A serine at the start of a helix is the landmark of this site on the target, a bacterial acyl carrier protein. In this family, that serine carries the phosphopantetheine arm that holds growing acyl chains. The binder is a nanobody of 125 residues. Every structure and binding outcome here comes from prediction, and none has been measured.

Target sequence: MTPQDIREEILDILSDIAPDDDLSELQDDKSFREQMELDSMDFLDIVMELRKRHRIQIPEEDYPNLASMNSTVEYLEPRMKDIQKV

Starting nanobody: QVQLQESGGGLVQAGGSLRLSCTTSGFTSDVYFLSWFRQAPGEEREFVGEIMVILDLTRYADSVKGRFTISRDNAKNTFYLQMNSLKTEDTAVYYCARISFLERYSGRLSLYDPWGQGTQVTVSS

Folding the sequences together gives this model.
């Protein structure tokens, strides 16, 4: 998946987990926490959905890399480069 | 040896505030949840709230959301539960406990380790 494909995938996951949040104005360089009502359990849901959809296992020490759209895409790109968008 | 100790409990009037502390020792990483539970006489332990320490993300039970806040001190060895707008139904023994991220997804009480010994909070009308 390309960086843009990954971005779209993350937006789809976020819309499922936080359906009441408006993601159309999401700023990619700001943390999700600053822009969304994201709690600790919502974050774990993101991680588990990535595992479910793409078999991506994220070590717990790497969770801080998923704090914003930019950092998430940067982290996932090398791990998803050979994955086809579904 | 990892240990937790609560303090700061006491008697307070309804509408008042109280701050509980949970002091940690023997912790070697920030990869865990620090959780608060409470137990009234004859009741099961009830989840109050938690902090995912490494990301500073919180979650609260609906019954306390907006009234209770979890935070951590700068030295990172003490967590606080700030309780505002207290009600008589908040009367309980309050416990802090630790759980790993993977175990938290299942949420089973038996997976929390360690637990503190508890501190009594009594809210009078």
């Amino acid at each position: 998946m390309t960086p843009q494909d990954i971005r779209e995938e993350i937006l789809d996951i976020l819309s499922d987990i936080a359906p009441d949040d408006d993601l159309s104005e999401l700023q990619d360089d700001k943390s999700f926490r600053e822009q969304m009502e994201l709690d600790s359990m919502d974050f774990l849901d993101i991680v588990m959905e990535l595992r479910k959809r793409h078999r991506i296992q994220i070590p717990e020490e790497d969770y801080p890399n998923l704090a914003s759209m930019n950092s998430t895409v940067e982290y996932l790109e090398p791990r998803m480069k050979d994955i086809q968008k579904v | 040896q990892v240990q937790l100790q609560e303090s700061g409990g006491g008697l307070v009037q309804a509408g008042g505030s109280l701050r509980l502390s949970c002091t940690t020792s023997g912790f070697t990483s920030d990869v865990y949840f620090l959780s608060w539970f409470r137990q009234a006489p004859g009741e099961e332990r009830e989840f109050v709230g938690e902090i995912m320490v490494i990301l500073d993300l919180t979650r609260y039970a609906d019954s306390v959301k907006g009234r209770f806040t979890i935070s951590r001190d700068n030295a990172k060895n003490t967590f606080y539960l700030q309780m505002n707008s207290l009600k008589t139904e908040d009367t309980a023994v309050y416990y802090c406990a630790r759980i790993s991220f993977l175990e938290r997804y299942s949420g089973r009480l038996s997976l929390y380790d360690p637990w503190g010994q508890g501190t009594q909070v009594t809210v009078s009308s």

Numbering runs sequentially along each chain, not by an antibody scheme. The serine is target Ser40, and its helix continues with the nonpolar Met41, Phe43, Leu44 and Met48. Target Tyr63 and Pro64 extend this surface, and the site's charged residues are Arg33, Asp39, Asp45, Glu60 and Glu61. Below, target residues are labelled as such, and all others belong to the nanobody, whose binding loops are CDR1, CDR2 and CDR3. Each step mutates the running best, initially the starting design, and is compared with it.

Q: What is the predicted binding consequence of Phe33Ser + Ile54Lys?

A: Decline. It is a large one, and the starting design stays. Phe33 in CDR1 rests against target Ser40 and Leu44, while Ile54 in CDR2 touches target Pro64. The variant has no reliably placed complex, so its contacts are unknown. Trading two nonpolar side chains for a small polar one and a charged one plausibly weakens packing, but neither mutation can be blamed alone.

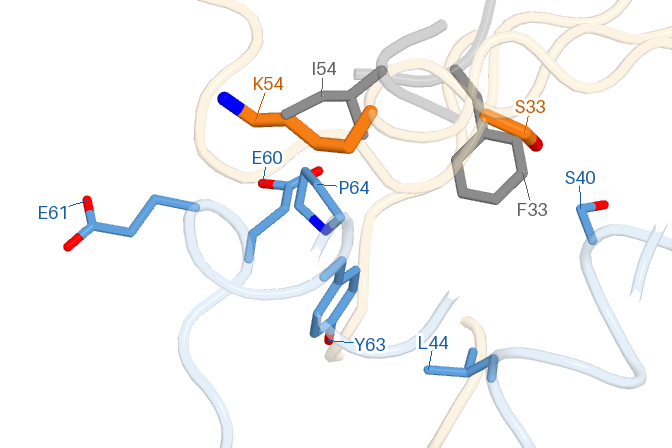
Phe33Ser + Ile54Lys near target Ser40, Leu44 and Pro64, with old side chains in gray, new ones in orange and target residues in blue. Only one of the repeated predictions is pictured each time, with dashes for its possible hydrogen bonds; only those that persist from model to model count as bonds in the text.

Q: Does Asp56Ser improve predicted binding, or is it a liability?

A: Neither; it is about neutral and is not kept. Asp56 in CDR2 lies against target Arg33, forming a salt bridge and a backbone hydrogen bond. Serine retains only the hydrogen bond, which suggests that the charge pair adds little here.

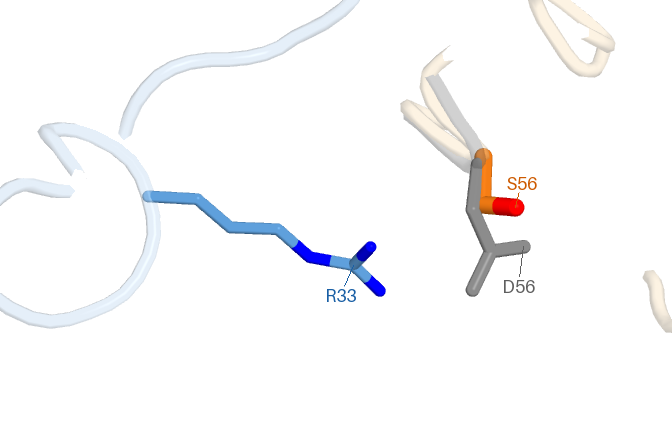
Asp56Ser beside target Arg33.

Q: Is modelled binding lost with Val31Ala + Phe101Glu?

A: Yes, it declines, and the pair is dropped. Val31 in CDR1 touches target Glu60, and Phe101 in CDR3 meets both that residue and target Tyr63. The variant cannot be positioned with confidence. A glutamate at 101 could be repelled by target Glu60, and alanine offers less surface than valine, though these effects are not separated.

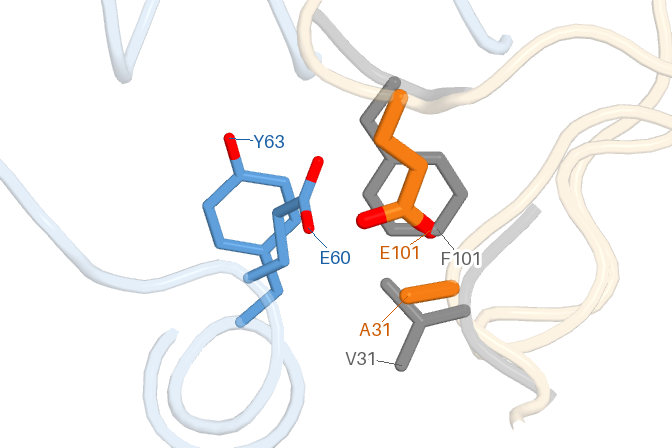
Val31Ala + Phe101Glu with target Glu60 and Tyr63.

Q: Could you tell me whether Leu55Met improves predicted affinity for the target?

A: Yes, predicted affinity improves greatly, and this variant becomes the running best. Methionine at this CDR2 position sits against the same target residues as leucine: Phe43, Tyr63 and Pro64. Nearby, Met52 gains contact with target Tyr63 and Ile54 with target Glu61, while Leu102 loses its backbone hydrogen bond to target Glu60. The longer, unbranched side chain may settle more comfortably among the rings and let the loop adjust around it.

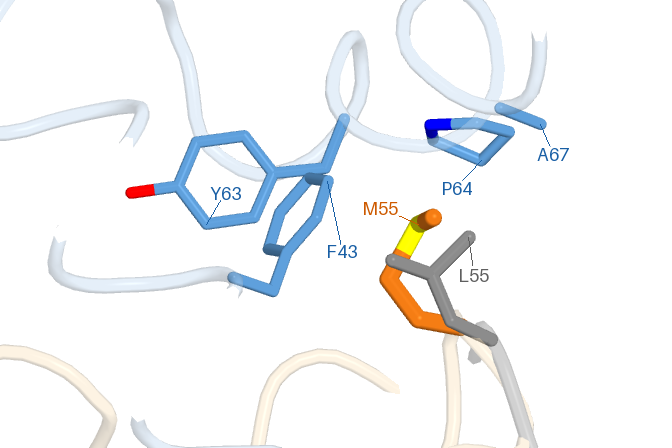
Leu55Met among target Phe43, Tyr63, Pro64 and Ala67.

Q: What verdict describes the computed effect of Met52Glu on binding?

A: Decline. The fall is steep, so Met52 stays. This CDR2 methionine lies on target Phe43, Leu44 and Tyr63, and with glutamate no dependable binding arrangement emerges. The likely cost is stripping water from a carboxylate against a largely nonpolar surface that offers no opposite charge.

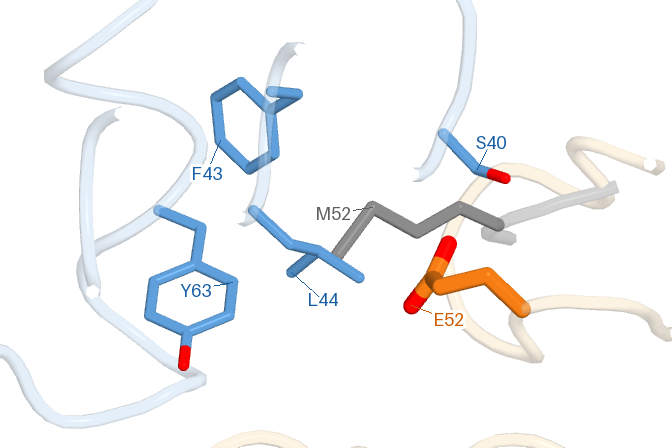
Met52Glu with target Ser40, Phe43, Leu44 and Tyr63.

Q: Is Glu50Ile expected to improve binding, or is it a liability?

A: It is a severe liability in the prediction and is set aside. Glu50 in CDR2 makes a hydrogen bond to target Ser40. An isoleucine side chain cannot do so, and the variant's placement is uncertain. The serine probably needs a polar partner once the nanobody covers it.

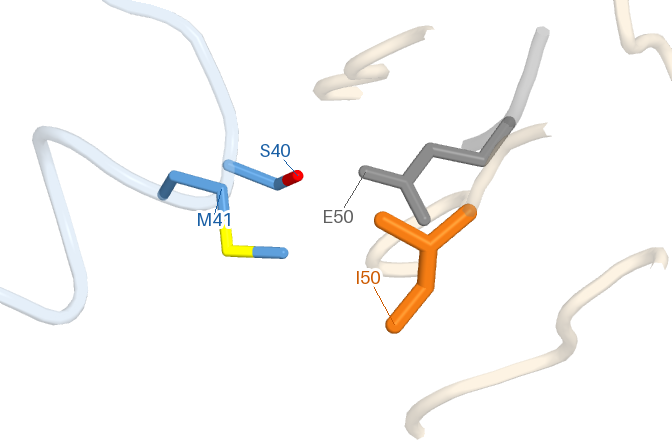
Glu50Ile near target Ser40 and Met41.

Q: Is predicted binding lost with Arg59Ile + Phe101Leu?

A: Yes, it declines, and the running best is unchanged. Arg59 in CDR2 touches target Asp39 and Met41 and forms a salt bridge with the aspartate. Isoleucine keeps only the packing against target Asp39, whereas Leu101 retains the phenylalanine's partners, target Glu60 and Tyr63. Elsewhere, Thr58 loses its backbone-to-backbone hydrogen bond with target Ser40, and Met52 exchanges target Tyr63 for target Ser40. The losses point toward position 59, but a cost from the leucine cannot be excluded.

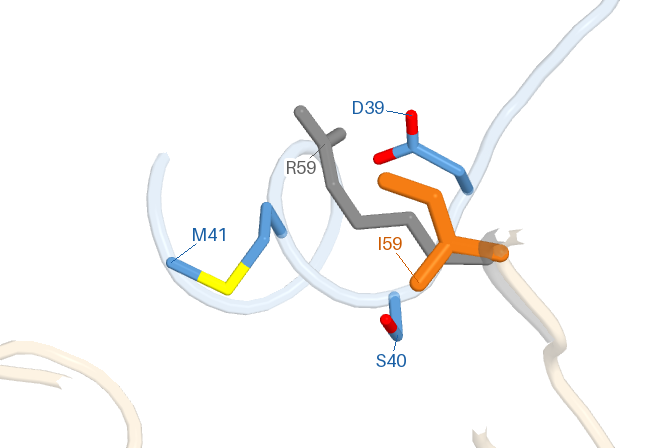
Arg59Ile beside target Asp39, Ser40 and Met41.

Q: Would you say whether Met55Tyr + Phe101Arg improves modelled affinity?

A: No, modelled affinity drops sharply, and neither mutation is kept. Met55 fits against target Phe43, Tyr63 and Pro64, and Phe101 against target Glu60 and Tyr63. No trustworthy complex shows what replaces these contacts. Tyrosine may be too broad and rigid for the methionine's place, or arginine may suit position 101 poorly despite the nearby acid.

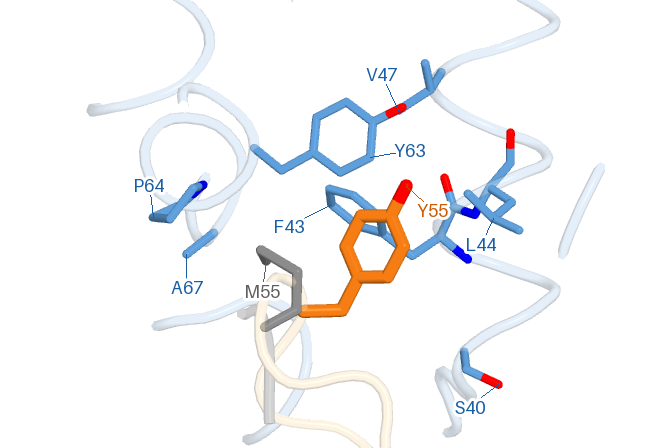
Met55Tyr laid onto the earlier design's pose, with target Phe43, Tyr63, Pro64 and Ala67.

Q: What is the predicted binding consequence of Met52Leu?

A: None. The two designs are roughly level, and methionine is retained. Leucine keeps contact with target Phe43, gives up target Leu44 and Tyr63, and picks up target Ser40. Other contacts shift too: Phe101, for example, trades target Glu60 for target Phe43, and Tyr105 leaves target Met41. The interface seems able to rearrange around another nonpolar side chain of similar size.

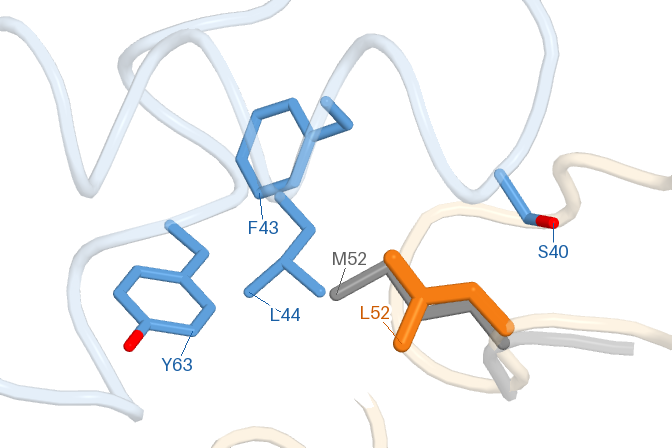
Met52Leu with target Ser40, Phe43, Leu44 and Tyr63.

Q: Does Met52His improve computed binding, or is it a liability?

A: It is a major liability, and Met52 again stays. The methionine's contacts with target Phe43, Leu44 and Tyr63 give way to a complex too uncertain to read. Histidine is polar and has a rigid ring. Taken with glutamate and leucine, it suggests that this position needs a pliable, nonpolar side chain.

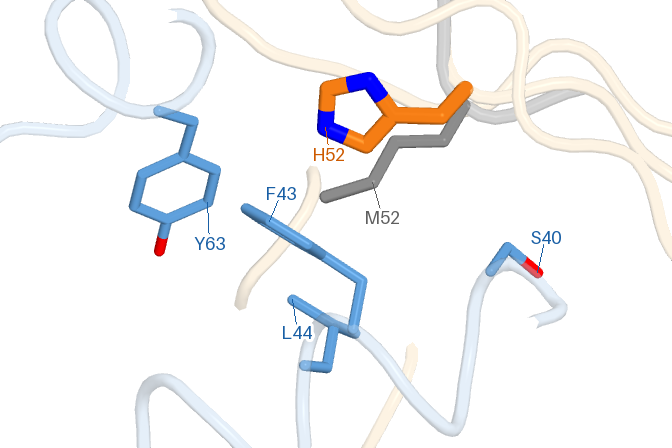
Met52His laid onto the earlier design's pose, with target Ser40, Phe43, Leu44 and Tyr63.

Q: Is binding predicted to be lost with Leu57Lys + Arg104Tyr?

A: Yes, predicted binding declines steeply, and the pair is discarded. Leu57 in CDR2 nestles against target Arg33, Ser40 and Phe43, and Arg104 in CDR3 touches target Met41. The variant finds no convincing position on the target. Lysine would bring a positive charge close to target Arg33, a plausible penalty, but the tyrosine's share is unknown.

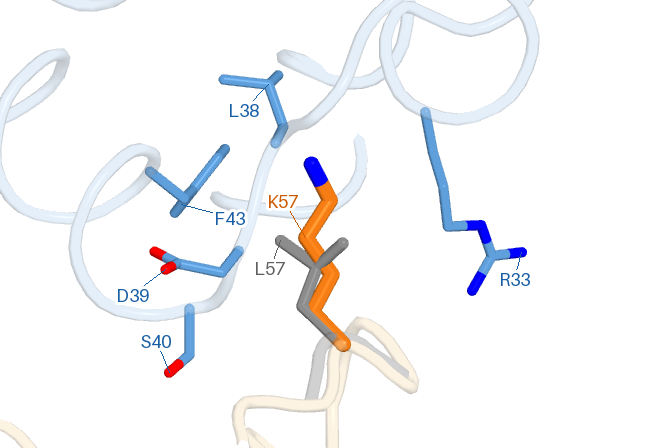
Leu57Lys laid onto the earlier design's pose, with target Arg33, Leu38, Ser40 and Phe43.

Q: Can you tell me whether Asp56Glu improves expected affinity?

A: No, expected affinity is about steady, and Asp56 remains. The longer glutamate preserves both the salt bridge and the backbone hydrogen bond to target Arg33. Since aspartate, serine and glutamate fare alike, the side chain appears to matter little among these polar options.

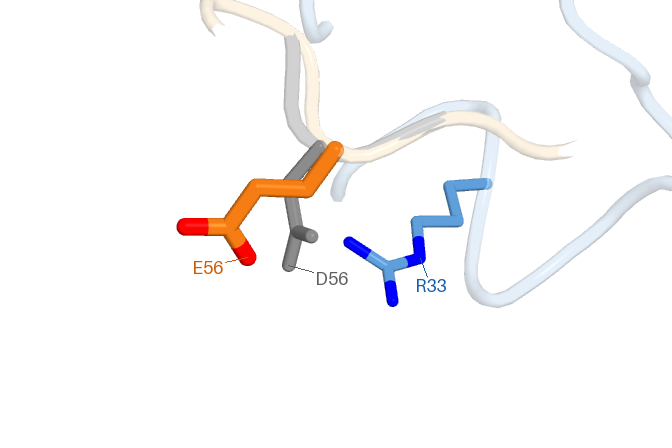
Asp56Glu beside target Arg33.

Q: Which verdict sums up the modelled effect of Arg104Met on binding?

A: Improvement. Met104 joins Met55 in the running best. Both arginine and methionine lie against target Met41, but methionine does so without a charge, which probably suits this nonpolar neighbour better. Met52 moves its contact from target Tyr63 to target Ser40, and Phe33 no longer touches that serine. Arg59 also loses its salt bridge to target Asp39, so that charge pair seems dispensable.

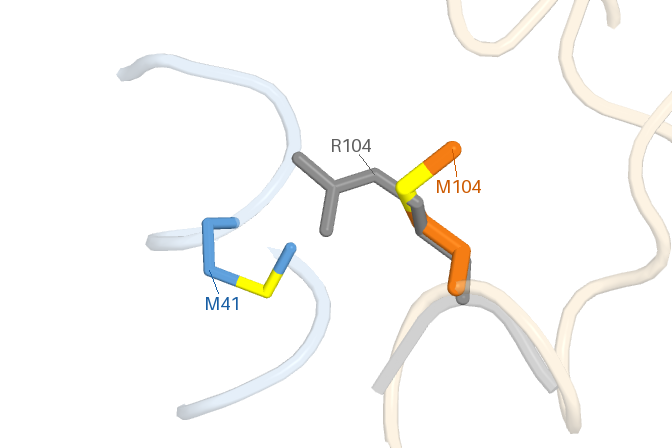
Arg104Met beside target Met41.

Q: Does Leu57Tyr help predicted binding, or is it a liability?

A: It is a serious liability, so leucine stays. In the running best, Leu57 is surrounded by target Arg33, Leu38, Ser40 and Phe43. With tyrosine, the prediction does not settle on a credible complex. The likeliest reading is that a large ring with a hydroxyl does not fit a niche that leucine already fills.

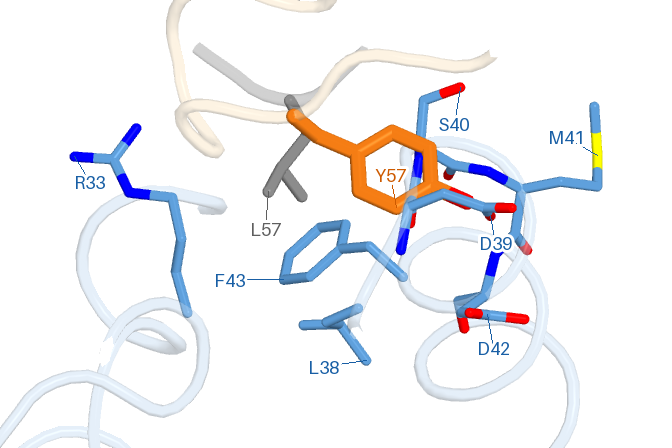
Leu57Tyr laid onto the earlier design's pose, with target Arg33, Leu38, Ser40 and Phe43.

Q: Is computed binding lost with Arg59Ile + Tyr105Trp?

A: Yes, it declines heavily, and neither mutation is carried forward. Arg59 now rests on target Asp39 and Met41, and Tyr105 in CDR3 covers target Leu44 and Met48. The variant's contacts cannot be assigned reliably. Tryptophan may crowd the helix, but Arg59Ile also appears in an earlier unfavorable pair, so either or both could be responsible.

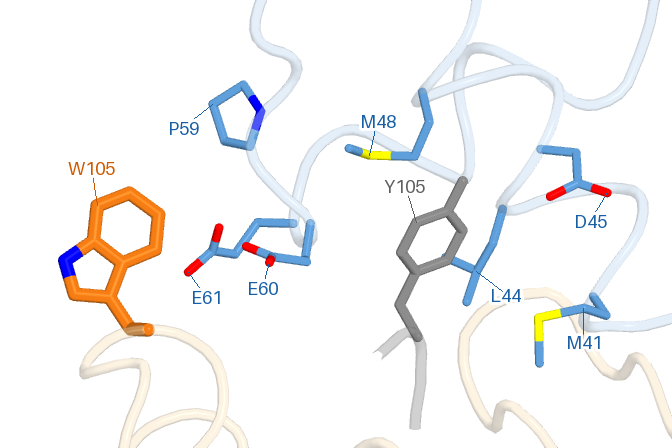
Tyr105Trp laid onto the earlier design's pose, with target Met41, Leu44, Asp45 and Met48.

Q: Could you say whether Phe33Ile + Phe101Pro improves predicted affinity?

A: Yes, predicted affinity improves, and both mutations enter the running best. Phe33 touches target Leu44, whereas Ile33 has no consistent contact with the target. Pro101 keeps the phenylalanine's partners, target Leu44, Glu60 and Tyr63. Next door, Leu102 now leans on target Glu60 and regains its backbone hydrogen bond there, and Tyr105 reaches target Met41. Proline restricts the backbone and may hold CDR3 in a favorable shape, although neither mutation is tested alone.

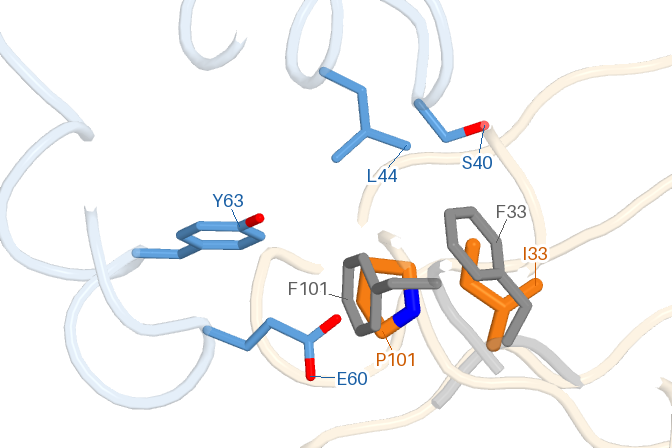
Phe33Ile + Phe101Pro with target Ser40, Leu44, Glu60 and Tyr63.

The best design overall carries Phe33Ile + Leu55Met + Phe101Pro + Arg104Met. Its predicted binding is far better than that of the start, and its interface is modelled with confidence.

Final nanobody: QVQLQESGGGLVQAGGSLRLSCTTSGFTSDVYILSWFRQAPGEEREFVGEIMVIMDLTRYADSVKGRFTISRDNAKNTFYLQMNSLKTEDTAVYYCARISPLEMYSGRLSLYDPWGQGTQVTVSS

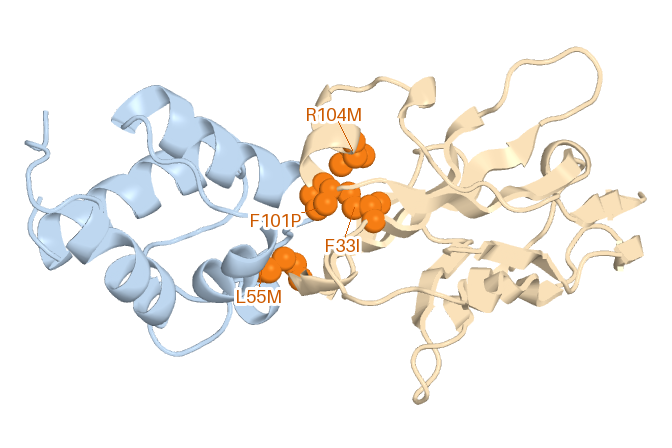
The whole final complex, with the target in pale blue, the nanobody in pale orange and side chains that differ from the start as orange spheres.

Against this target, the predictions favor nonpolar side chains of moderate size in CDR2, gathered around target Phe43. That means methionine or leucine at 52, leucine at 57, and methionine at 55, where it also meets target Tyr63, Pro64 and Ala67. In CDR3 they favor methionine over arginine at 104, against target Met41. Proline at 101 and isoleucine at 33 are supported only as a pair. Tyr105 along the target helix and Arg59 over target Asp39 and Met41 look worth keeping, though that evidence also comes from paired mutations.

Among polar contacts, the predictions most clearly favor Glu50 as a partner for target Ser40. The best design also has backbone hydrogen bonds from Asp56, Thr58 and Leu102 to target Arg33, Ser40 and Glu60 respectively, while the salt bridges seem to count for less. The changes to avoid are a charged or polar side chain at 52, a bulky ring at 57 and a nonpolar replacement for Glu50. More tentatively, the predictions also disfavor new charges at 54, 57 or 101 and bulkier aromatic side chains at 55 or 105.